# Answering a Pair of Arginines: A Helical Minibinder, Replacement by Replacement

One arginine gives this site its character. It stands on a helix of the target, a ubiquinol-cytochrome c chaperone domain-containing protein from Pacificimonas, with a second arginine one turn away and a hydrophobic patch beginning just beyond. Every structure and every change in binding described here is computed, not measured in the lab, and whether any of these designs really binds is unknown.

Target sequence: MPFLSRRKPNEIAEAAAALYRDVVEKARRPEWYREGNVPDTVDGRFDMVALMLSLLLLRLETIEGRSSHRLGVLLTERFVDDMDSSLRTIGIGDMAIGKQVGRTLSALGGRLGAYRDAFRQGTGLRRALNRNVYRGEADAETLEWMAERVREEVLRLGQISDQAFLSGEAA

Starting sequence of the binder, a 70-residue minibinder: DAEEALKYFKKNKDKILKRLGLSDDEFEALHDFFRRFIDGFADFDDDDDDDDDEEALKTLLKFLEYILGV

In silico complex, binder last:
């Protein structure tokens, strides 16, 4: 059952669907894997979706009100469903799904916390990116390129109105 | 009730670490993640009839159930 807003029951759920599709589309752009040297693996693809979603969730934290919190929960649910759906395809049991949901939420929460700390402190973004996107293996030039692209996305998200996010028009 | 679930989550740290293979730091990040979502709903007026808030909290509690293995 999708979450419902007070004014239009399906508006926040529709916004979450649109924003999540946009997160995935951004995370799949070829330049991450070519110019950004993100490993073109299952892990690298997961890490890029988690990064783009983290930036969106951080933007939503600056929007006051119940609708922003509902949107964040719905986006998190879609992420878990997206990441865990491939496990159901290969026949993973229900008990294993519960553990996988926990791992997926923990992975997102840890990344979100690391990126939040980096932005609040004004330092450590390259270190957070190396750990969470490159698994510790990126060189300095790669990290500078990625950090600049991330700062550009943070700026872009900051230029979009609060209402555009809540309506899904920001997608 | 969401507060009670989160207290239960923290009380059962060792079980959760074993179940999910988490480090202490990862556990604290996960707890903080749920705390922030729950706190975001705790500030809203109890007098409003708001089915959307109830559905969001139910979804969050479902994720906590998955974590706890209940």
């Amino acid at each position: 059952m999708p979450f419902l807003s007070r004014r239009k029951p399906n508006e926040i759920a529709e916004a979450a669907a649109a924003l999540y599709r946009d997160v995935v589309e951004k995370a799949r752009r070829p330049e991450w894997y070519r110019e950004g040297n993100v490993p073109d693996t299952v892990d690298g693809r997961f890490d890029m979706v988690a990064l783009m979603l983290s930036l969106l969730l951080l933007r939503l934290e600056t929007i006051e009100g119940r609708s922003s919190h509902r949107l964040g929960v719905l986006l998190t649910e879609r992420f878990v469903d997206d990441m865990d759906s491939s496990l159901r395809t290969i026949g993973i049991g229900d008990m294993a799904i519960g553990k996988q949901v926990g791992r997926t939420l923990s992975a997102l929460g840890g990344r979100l916390g690391a990126y939040r700390d980096a932005f609040r402190q004004g330092t450590g973004l390259r270190r957070a990116l190396n750990r969470n996107v490159y698994r510790g293996e990126a060189d300095a030039e790669t990290l500078e390129w990625m950090a600049e692209r991330v700062r550009e996305e943070v700026l872009r998200l900051g230029q979009i109105s609060d209402q555009a996010f809540l309506s899904g028009e920001a997608a | 009730d969401a507060e009670e679930a989160l207290k239960y989550f923290k009380k059962n740290k060792d079980k959760i670490l074993k179940r999910l293979g988490l480090s202490d730091d990862e556990f604290e990040a996960l707890h903080d993640f749920f705390r922030r979502f729950i706190d975001g709903f705790a500030d809203f007026d109890d007098d409003d009839d708001d089915d959307d808030d109830e559905e969001a909290l139910k979804t969050l509690l479902k994720f906590l159930e998955y974590i706890l293995g209940v």

The arginine is the target's Arg70, and its neighbour is Arg66. In the starting model, Asp50, Asp52 and Asp53 of binder helix 4 form salt bridges with this pair. Phe41 of binder helix 3 lies over Arg70, His69 and Val73. Farther along, binder Phe33 and Phe63 cover hydrophobic ground that includes the target's Val80, Val101, Leu105, Leu108 and Leu112.

Each mutant is compared with the parent sequence, the best design so far. Its replacements are carried forward only if it is predicted to bind better.

## Asn19, Tyr52 and Gln67

With arginine 19 to asparagine, aspartate 52 to tyrosine and isoleucine 67 to glutamine applied, binding to the target is presumably much reduced. In the parent sequence, Arg19 on helix 2 rests against the target's Lys99, Asp52 pairs with Arg70, and Ile67, late in helix 4, lies against Gly102. The mutant's modelled pose is too uncertain to place the new side chains. Tyrosine brings no negative charge to Arg70, which may be part of the loss.

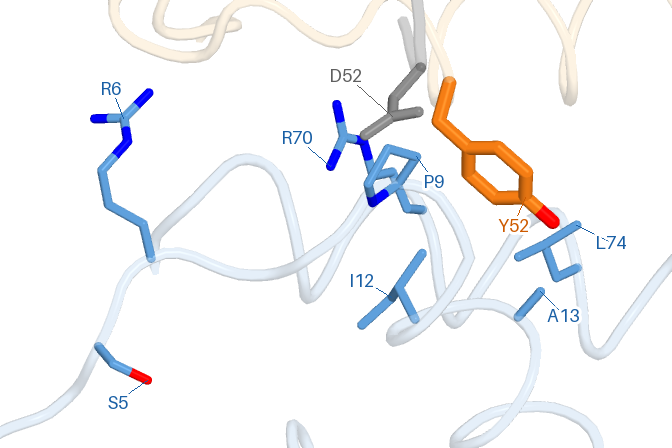
Aspartate 52 to tyrosine, with the old side chain in gray, the new one in orange and target residues, including Arg70, Arg6 and Pro9, in blue. Here and below, any dashes link polar atoms that lie close in one sampled model; some don't hold up in repeat predictions, and the text doesn't count them.

## Ala41, Arg50, Asn53 and Asp63

In the mutant with phenylalanine 41 to alanine, aspartate 50 to arginine, aspartate 53 to asparagine and phenylalanine 63 to aspartate, the bond with the target is expected to be far weaker than in the parent sequence. Phe41 covers His69, Arg70 and Val73; Asp50 and Asp53 hold the arginines; Phe63, midway along helix 4, sits among Glu77, Val80, Val101 and Leu105. No reliable pose replaces these contacts. A likely factor is charge, since arginine 50 would face Arg66 with the same sign.

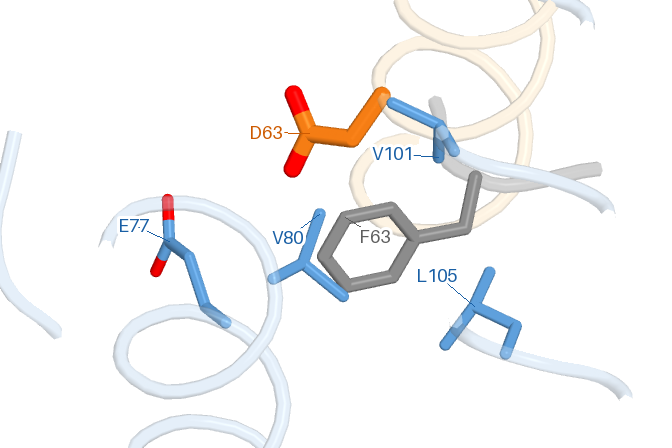
Phenylalanine 63 to aspartate, laid onto the earlier design's pose, near the target's Glu77, Val80, Val101 and Leu105.

## Tyr36, Ile55, Val59 and Arg62

With arginine 36 to tyrosine, glutamate 55 to isoleucine, threonine 59 to valine and lysine 62 to arginine, predicted binding weakens greatly. Arg36, on helix 3, only grazes the target's Glu61, and Glu55 has no lasting contact. On helix 4, Thr59 lies against Val73 and Glu77, while Lys62 forms a salt bridge with Glu77. Arginine could keep that charge pairing, and the new positions cannot be trusted, so the contacts do not explain the size of the drop.

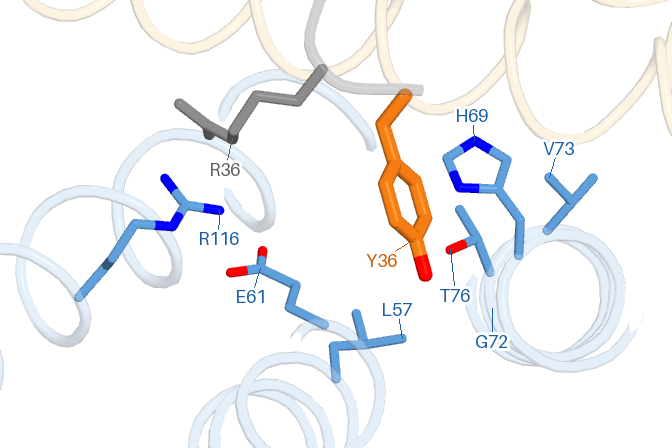
Arginine 36 to tyrosine, near the target's Glu61, His69, Val73 and Arg116.

## Lys36, Tyr37 and Glu53

With arginine 36 to lysine, phenylalanine 37 to tyrosine and aspartate 53 to glutamate applied, binding to the target is presumably reduced. Phe37, on helix 3, rests on the target's Gly72 and Val73, and Asp53 pairs with both Arg66 and Arg70. All three replacements are conservative: two keep their charge and the third keeps its aromatic ring. With no dependable pose for the mutant, the cause stays open.

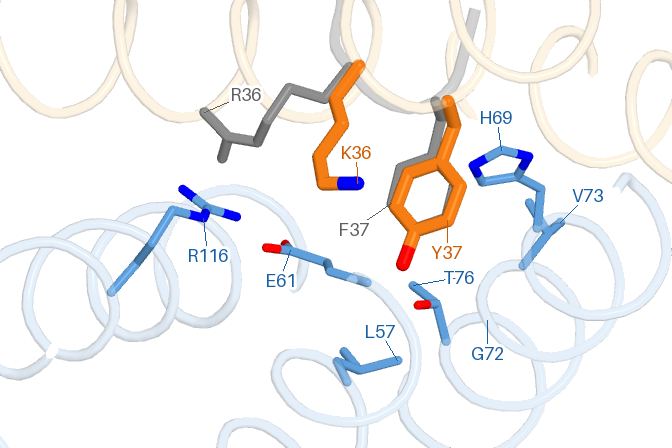
Phenylalanine 37 to tyrosine and arginine 36 to lysine, near the target's Glu61, Gly72, Val73 and Arg116.

## Gln26, Glu50, Trp63 and His67

In the mutant with glutamate 26 to glutamine, aspartate 50 to glutamate, phenylalanine 63 to tryptophan and isoleucine 67 to histidine, the bond with the target is predicted to be far weaker than in the parent sequence. Glu26, at the start of helix 3, makes only slight contact with Ser106, whereas Phe63 is buried against four target residues and Ile67 touches Gly102. The model settles on no clear arrangement for the newcomers. Tryptophan is larger than phenylalanine and may crowd its surroundings.

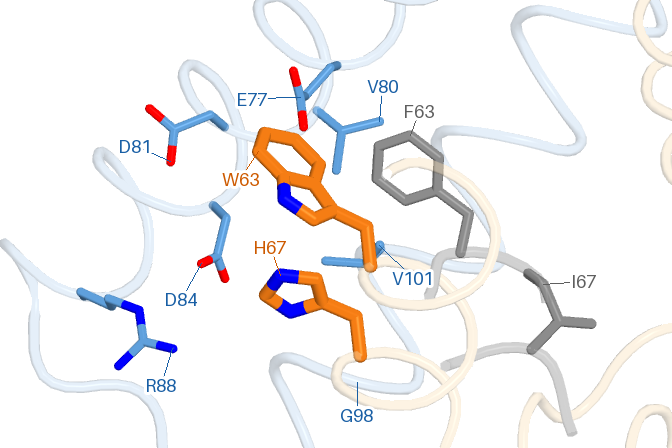
Phenylalanine 63 to tryptophan and isoleucine 67 to histidine, near the target's Glu77, Val80, Gly98 and Val101.

## His20 and Val56

With leucine 20 to histidine and alanine 56 to valine, predicted binding weakens. Leu20, at the end of helix 2, lies against the target's Lys99 and Gly102; Ala56, on helix 4, sits on Arg70. The mutant's own contacts are too uncertain to read. Valine is bulkier than alanine and may be a poorer fit beside Arg70, but the two replacements are not separated here.

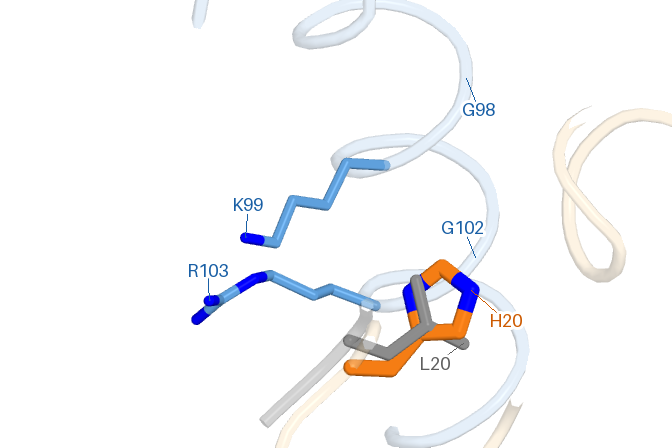
Leucine 20 to histidine, near the target's Gly98, Lys99, Gly102 and Arg103.

## His52 and Asn63

With aspartate 52 to histidine and phenylalanine 63 to asparagine applied, binding to the target is presumably much reduced. The parent sequence has a salt bridge from Asp52 to Arg70 and an aromatic ring at position 63 against Val80, Val101 and Leu105. Neither contact can be traced with confidence in the mutant. Asparagine is small and polar, probably a poor substitute on such hydrophobic ground.

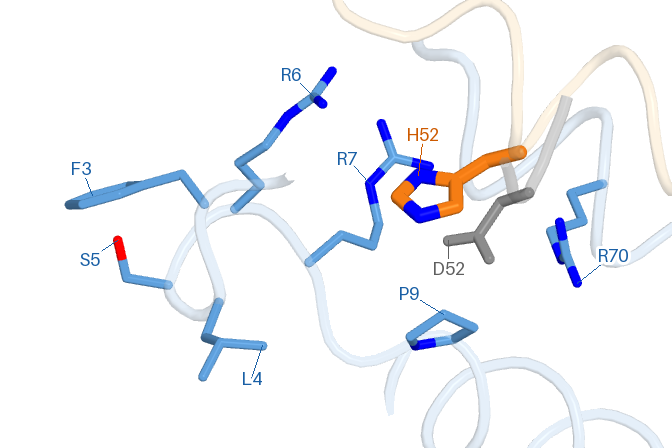
Aspartate 52 to histidine, near the target's Arg70, Arg6 and Pro9.

## Tyr41 and Glu52

In the mutant with phenylalanine 41 to tyrosine and aspartate 52 to glutamate, the bond with the target is expected to be weaker than in the parent sequence. Phe41 spans His69, Arg70 and Val73, and Asp52 pairs with Arg70. Glutamate keeps the negative charge, while tyrosine adds a polar hydroxyl to a ring that partly faces Val73. That hydroxyl may be the trouble, though without a firm pose this remains a guess.

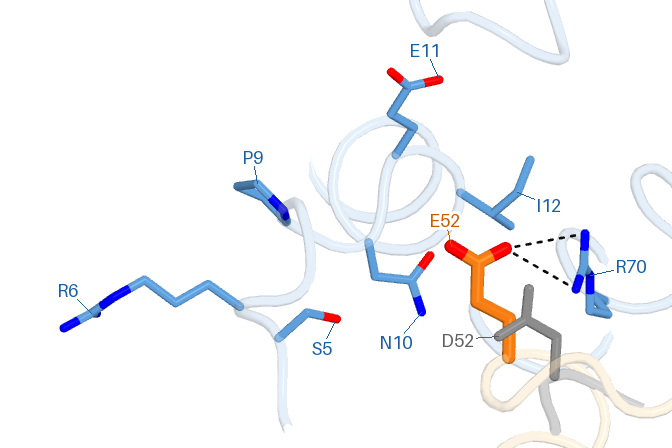
Aspartate 52 to glutamate, near the target's Arg70, Arg6 and Asn10.

## His33 and Tyr41

With phenylalanine 33 to histidine and phenylalanine 41 to tyrosine, predicted binding weakens greatly. Phe33, on helix 3, lies against the target's Thr76, Leu108 and Leu112; Phe41 has the contacts described above. The model gives no dependable view of either new side chain. Histidine is more polar than phenylalanine and probably suits the two leucines less well.

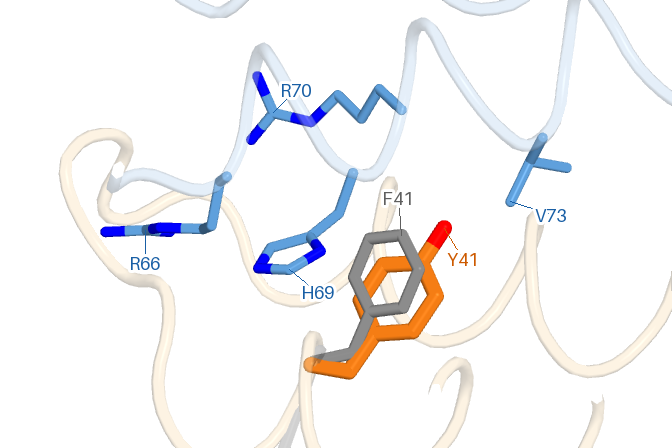
Phenylalanine 41 to tyrosine, laid onto the earlier design's pose, near the target's Arg66, His69, Arg70 and Val73.

## His20, Tyr44, Thr45 and Glu52

With leucine 20 to histidine, phenylalanine 44 to tyrosine, aspartate 45 to threonine and aspartate 52 to glutamate applied, binding to the target is presumably enhanced. All four replacements enter the parent sequence.

His20 still lies against Lys99 and Gly102, and its side chain now hydrogen-bonds to the backbone of Lys99, while its own backbone bonds to Arg103. In the loop before helix 4, residue 44 keeps its contact with Arg66, gives up Gly65 and gains a backbone hydrogen bond to Arg66. Thr45 merely brushes Arg66, where Asp45 had no steady contact. Glu52 preserves the salt bridge with Arg70. Elsewhere, Arg36 comes near the like-charged Arg120, and Phe63 loses Val101. The added hydrogen bonds may account for the gain, but no single replacement can claim it.

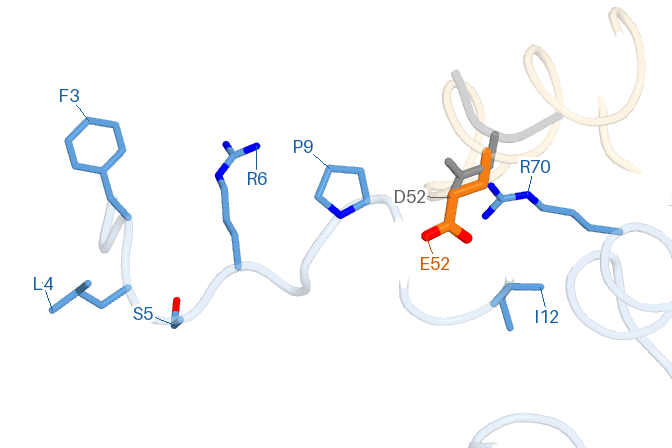
Aspartate 52 to glutamate, near the target's Arg70, Arg6 and Pro9.

## Gln45, Glu53 and Asp56

In the mutant with threonine 45 to glutamine, aspartate 53 to glutamate and alanine 56 to aspartate, the bond with the target is predicted to be far weaker than in the parent sequence. Asp53 now pairs with Arg66 alone, and Ala56 still rests on Arg70. Both new acids carry the charge that the arginines would seem to invite, so charge alone does not explain the loss, and the uncertain pose offers no further clue.

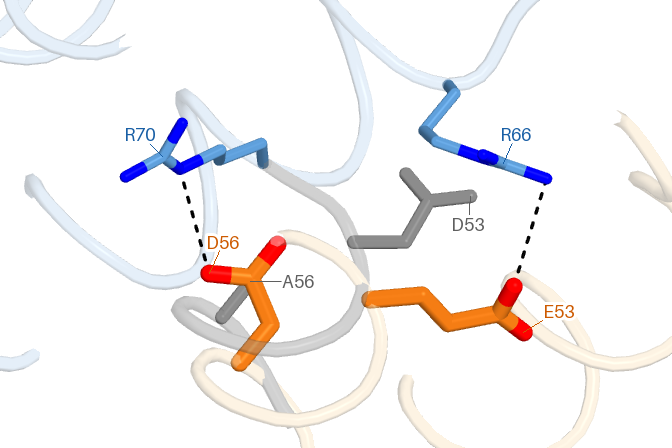
Alanine 56 to aspartate and aspartate 53 to glutamate, near the target's Arg66 and Arg70.

## Leu19, Ser45, Gln52 and Glu53

With arginine 19 to leucine, threonine 45 to serine, glutamate 52 to glutamine and aspartate 53 to glutamate, predicted binding weakens greatly. The parent sequence sets Arg19 against Lys99, Glu52 against Arg70 and Asp53 against Arg66. Where the new side chains settle is unclear. Glutamine is close to glutamate in size but uncharged, so losing the salt bridge to Arg70 is a plausible contributor.

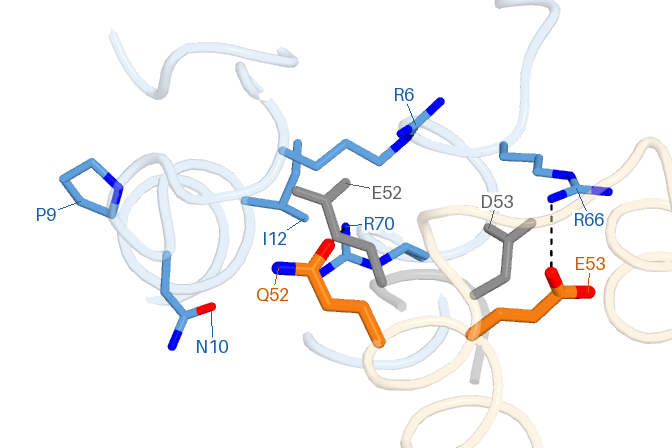
Glutamate 52 to glutamine and aspartate 53 to glutamate, near the target's Arg66, Arg70 and Asn10.

## Trp52 and Thr66

With glutamate 52 to tryptophan and tyrosine 66 to threonine applied, binding to the target is presumably much reduced. Glu52 holds Arg70 through charge, and Tyr66, near the end of helix 4, lies against the target's Gly98 and Val101. The mutant's interface cannot be read reliably. Tryptophan, being uncharged, cannot restore the salt bridge, which probably matters.

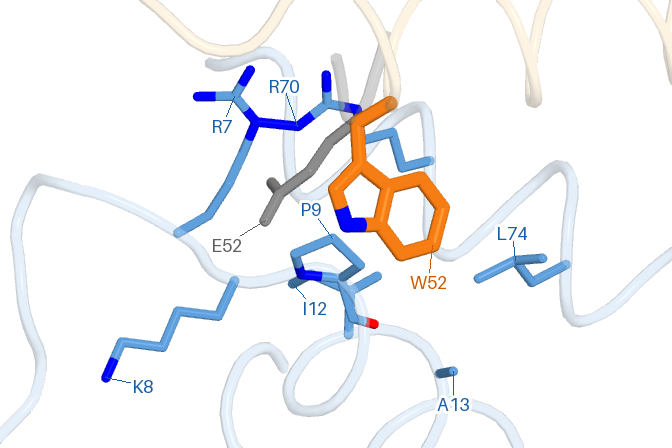
Glutamate 52 to tryptophan, near the target's Arg70, Lys8 and Leu74.

## Leu40, Lys50 and Ile63

In the mutant with glycine 40 to leucine, aspartate 50 to lysine and phenylalanine 63 to isoleucine, the bond with the target is expected to be far weaker than in the parent sequence. Gly40, on helix 3, and Asp50 have only light contact with Arg66, whereas Phe63 sits firmly against Glu77, Val80 and Leu105. No new contacts can be assigned. Isoleucine is hydrophobic but lacks the aromatic ring, and may fill this space less well.

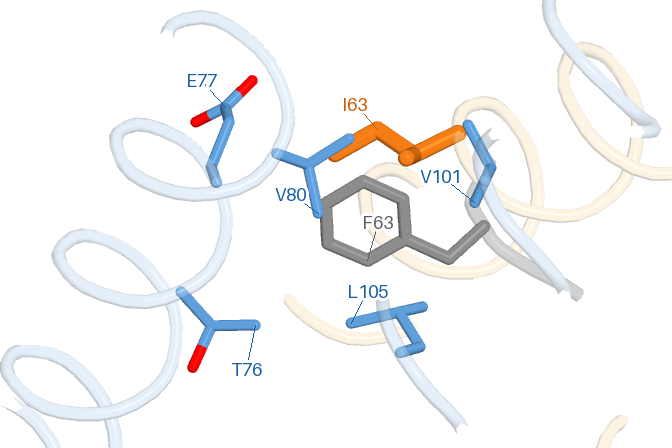
Phenylalanine 63 to isoleucine, laid onto the earlier design's pose, near the target's Glu77, Val80, Val101 and Leu105.

## Gln37, Tyr41, Lys54 and Ile55

With phenylalanine 37 to glutamine, phenylalanine 41 to tyrosine, glutamate 54 to lysine and glutamate 55 to isoleucine, predicted binding weakens greatly. Phe37 lies on Gly72 and Val73, and Phe41 on His69, Arg70 and Val73. Glu54 and Glu55, on helix 4, have no steady contact with the target. Since the altered interface is not resolved, the contacts cannot say which replacement does the harm.

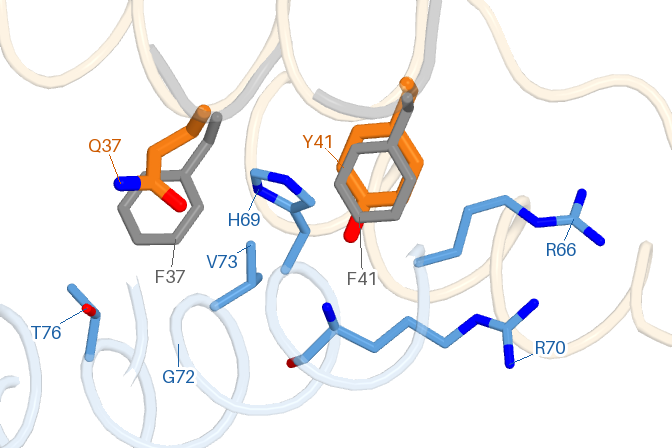
Phenylalanine 41 to tyrosine and phenylalanine 37 to glutamine, near the target's His69, Arg70, Gly72 and Val73.

## Glu29 and Gln36

With alanine 29 to glutamate and arginine 36 to glutamine applied, binding to the target is presumably much reduced. Ala29, on helix 3, lightly touches Ser106, Gly109 and Gly110. Arg36 lies against the target's Arg116, with Arg120 also near. Removing a positive charge from such company might be expected to help, yet the prediction goes the other way, and the contacts do not show why.

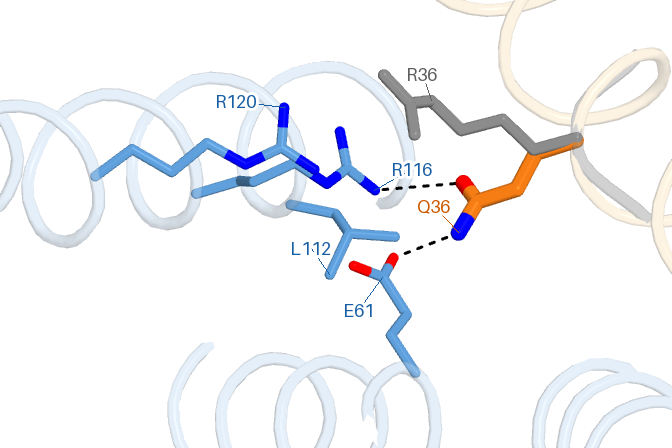
Arginine 36 to glutamine, near the target's Glu61, Leu112, Arg116 and Arg120.

## Asp29, Gln37 and Val59

In the mutant with alanine 29 to aspartate, phenylalanine 37 to glutamine and threonine 59 to valine, the bond with the target is predicted to be stronger than in the parent sequence. The three replacements are carried forward together.

Asp29 now lies firmly against Gly110. Gln37 keeps only a light touch on Gly72 and Val73, and Val59 holds the same ground as threonine, Val73 and Glu77. Around them, His20 gains Gly98 but gives up Gly102, Tyr44 reaches His69, and Phe63 recovers Val101, while Arg19 loses Lys99 and Tyr66 loses Val101. Valine's nonpolar side chain may suit Val73, but the gain belongs to the set.

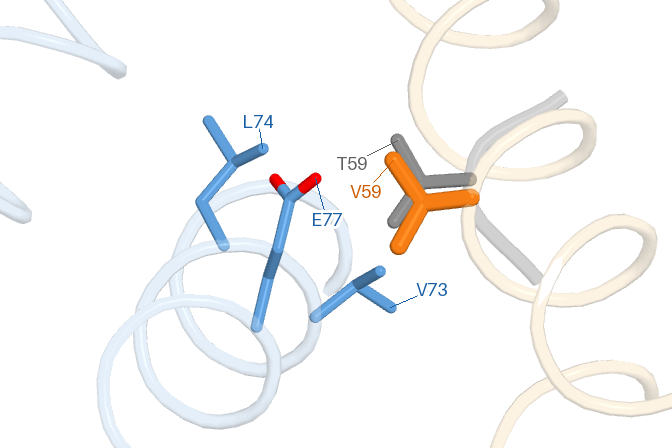
Threonine 59 to valine, near the target's Val73, Leu74 and Glu77.

## Tyr27 and Gln66

With phenylalanine 27 to tyrosine and tyrosine 66 to glutamine, predicted binding improves. Both replacements join the parent sequence. Residue 27, on helix 3, has no steady contact with the target before or after. Tyr66 lies against Ile97, whereas Gln66 only grazes Gly98 and Val101, and Asp46 loses a backbone hydrogen bond to Arg66. On contacts alone the interface looks slightly poorer, so they do not explain the improvement.

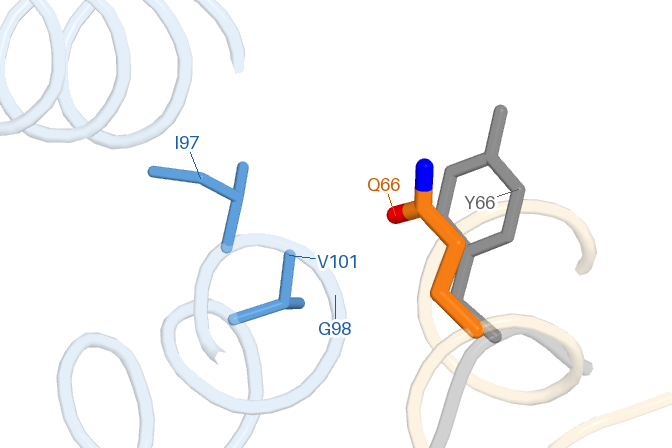
Tyrosine 66 to glutamine, near the target's Ile97, Gly98 and Val101.

## The Best Design

This last mutant is the overall best, and its binding is predicted to be far stronger than that of the starting design.

Final binder sequence: DAEEALKYFKKNKDKILKRHGLSDDEYEDLHDFFRRQIDGFADYTDDDDDDEDEEALKVLLKFLEQILGV

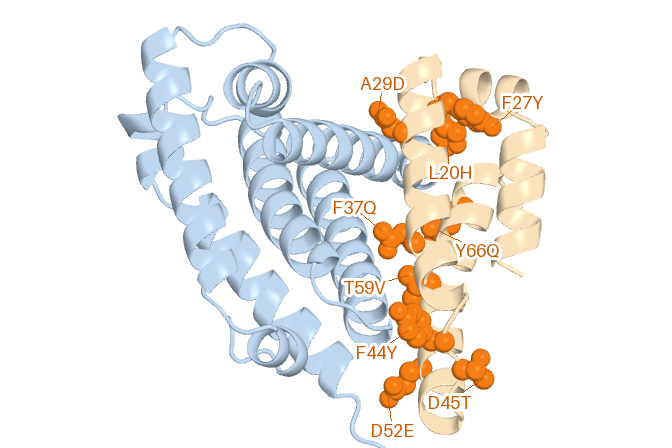
The whole final complex, with the target in pale blue, the binder in pale orange and the side chains that differ from the start as orange spheres.

## What This Target Wants from a Binder

At the arginine end, the predictions favor acids: Glu52 for Arg70 and Asp53 for Arg66. Every mutant with an uncharged residue or histidine at position 52 is predicted to bind worse. Glutamate at position 53 also appears only in weaker mutants, so an acid's size may matter as well as its charge, though other replacements always accompany it. Beside these, the predictions favor keeping alanine at 56, where both valine and aspartate coincide with losses.

Over the hydrophobic patch, they favor phenylalanine at 33, 41 and 63. Position 63 is the most thoroughly tested: aspartate, asparagine, tryptophan and isoleucine all appear in much weaker mutants. Leu30 and Leu60 also line this region but are never varied. Valine at 59 fits beside Val73, yet it occurs in both a weaker and a stronger mutant, so its own effect is uncertain.

At the edges, His20 offers a side-chain hydrogen bond to the backbone of Lys99, and Lys62 pairs with Glu77. Glutamine seems acceptable at 37 and 66 in the right company. Arg36 is best left alone despite the nearby arginines, since lysine, tyrosine and glutamine all accompany losses.

What the predictions advise against is positive charge facing Arg66, polar residues in place of the central phenylalanines, and the assumption that a similar side chain is a safe one. Because the replacements nearly always came in groups, these are leanings rather than proofs.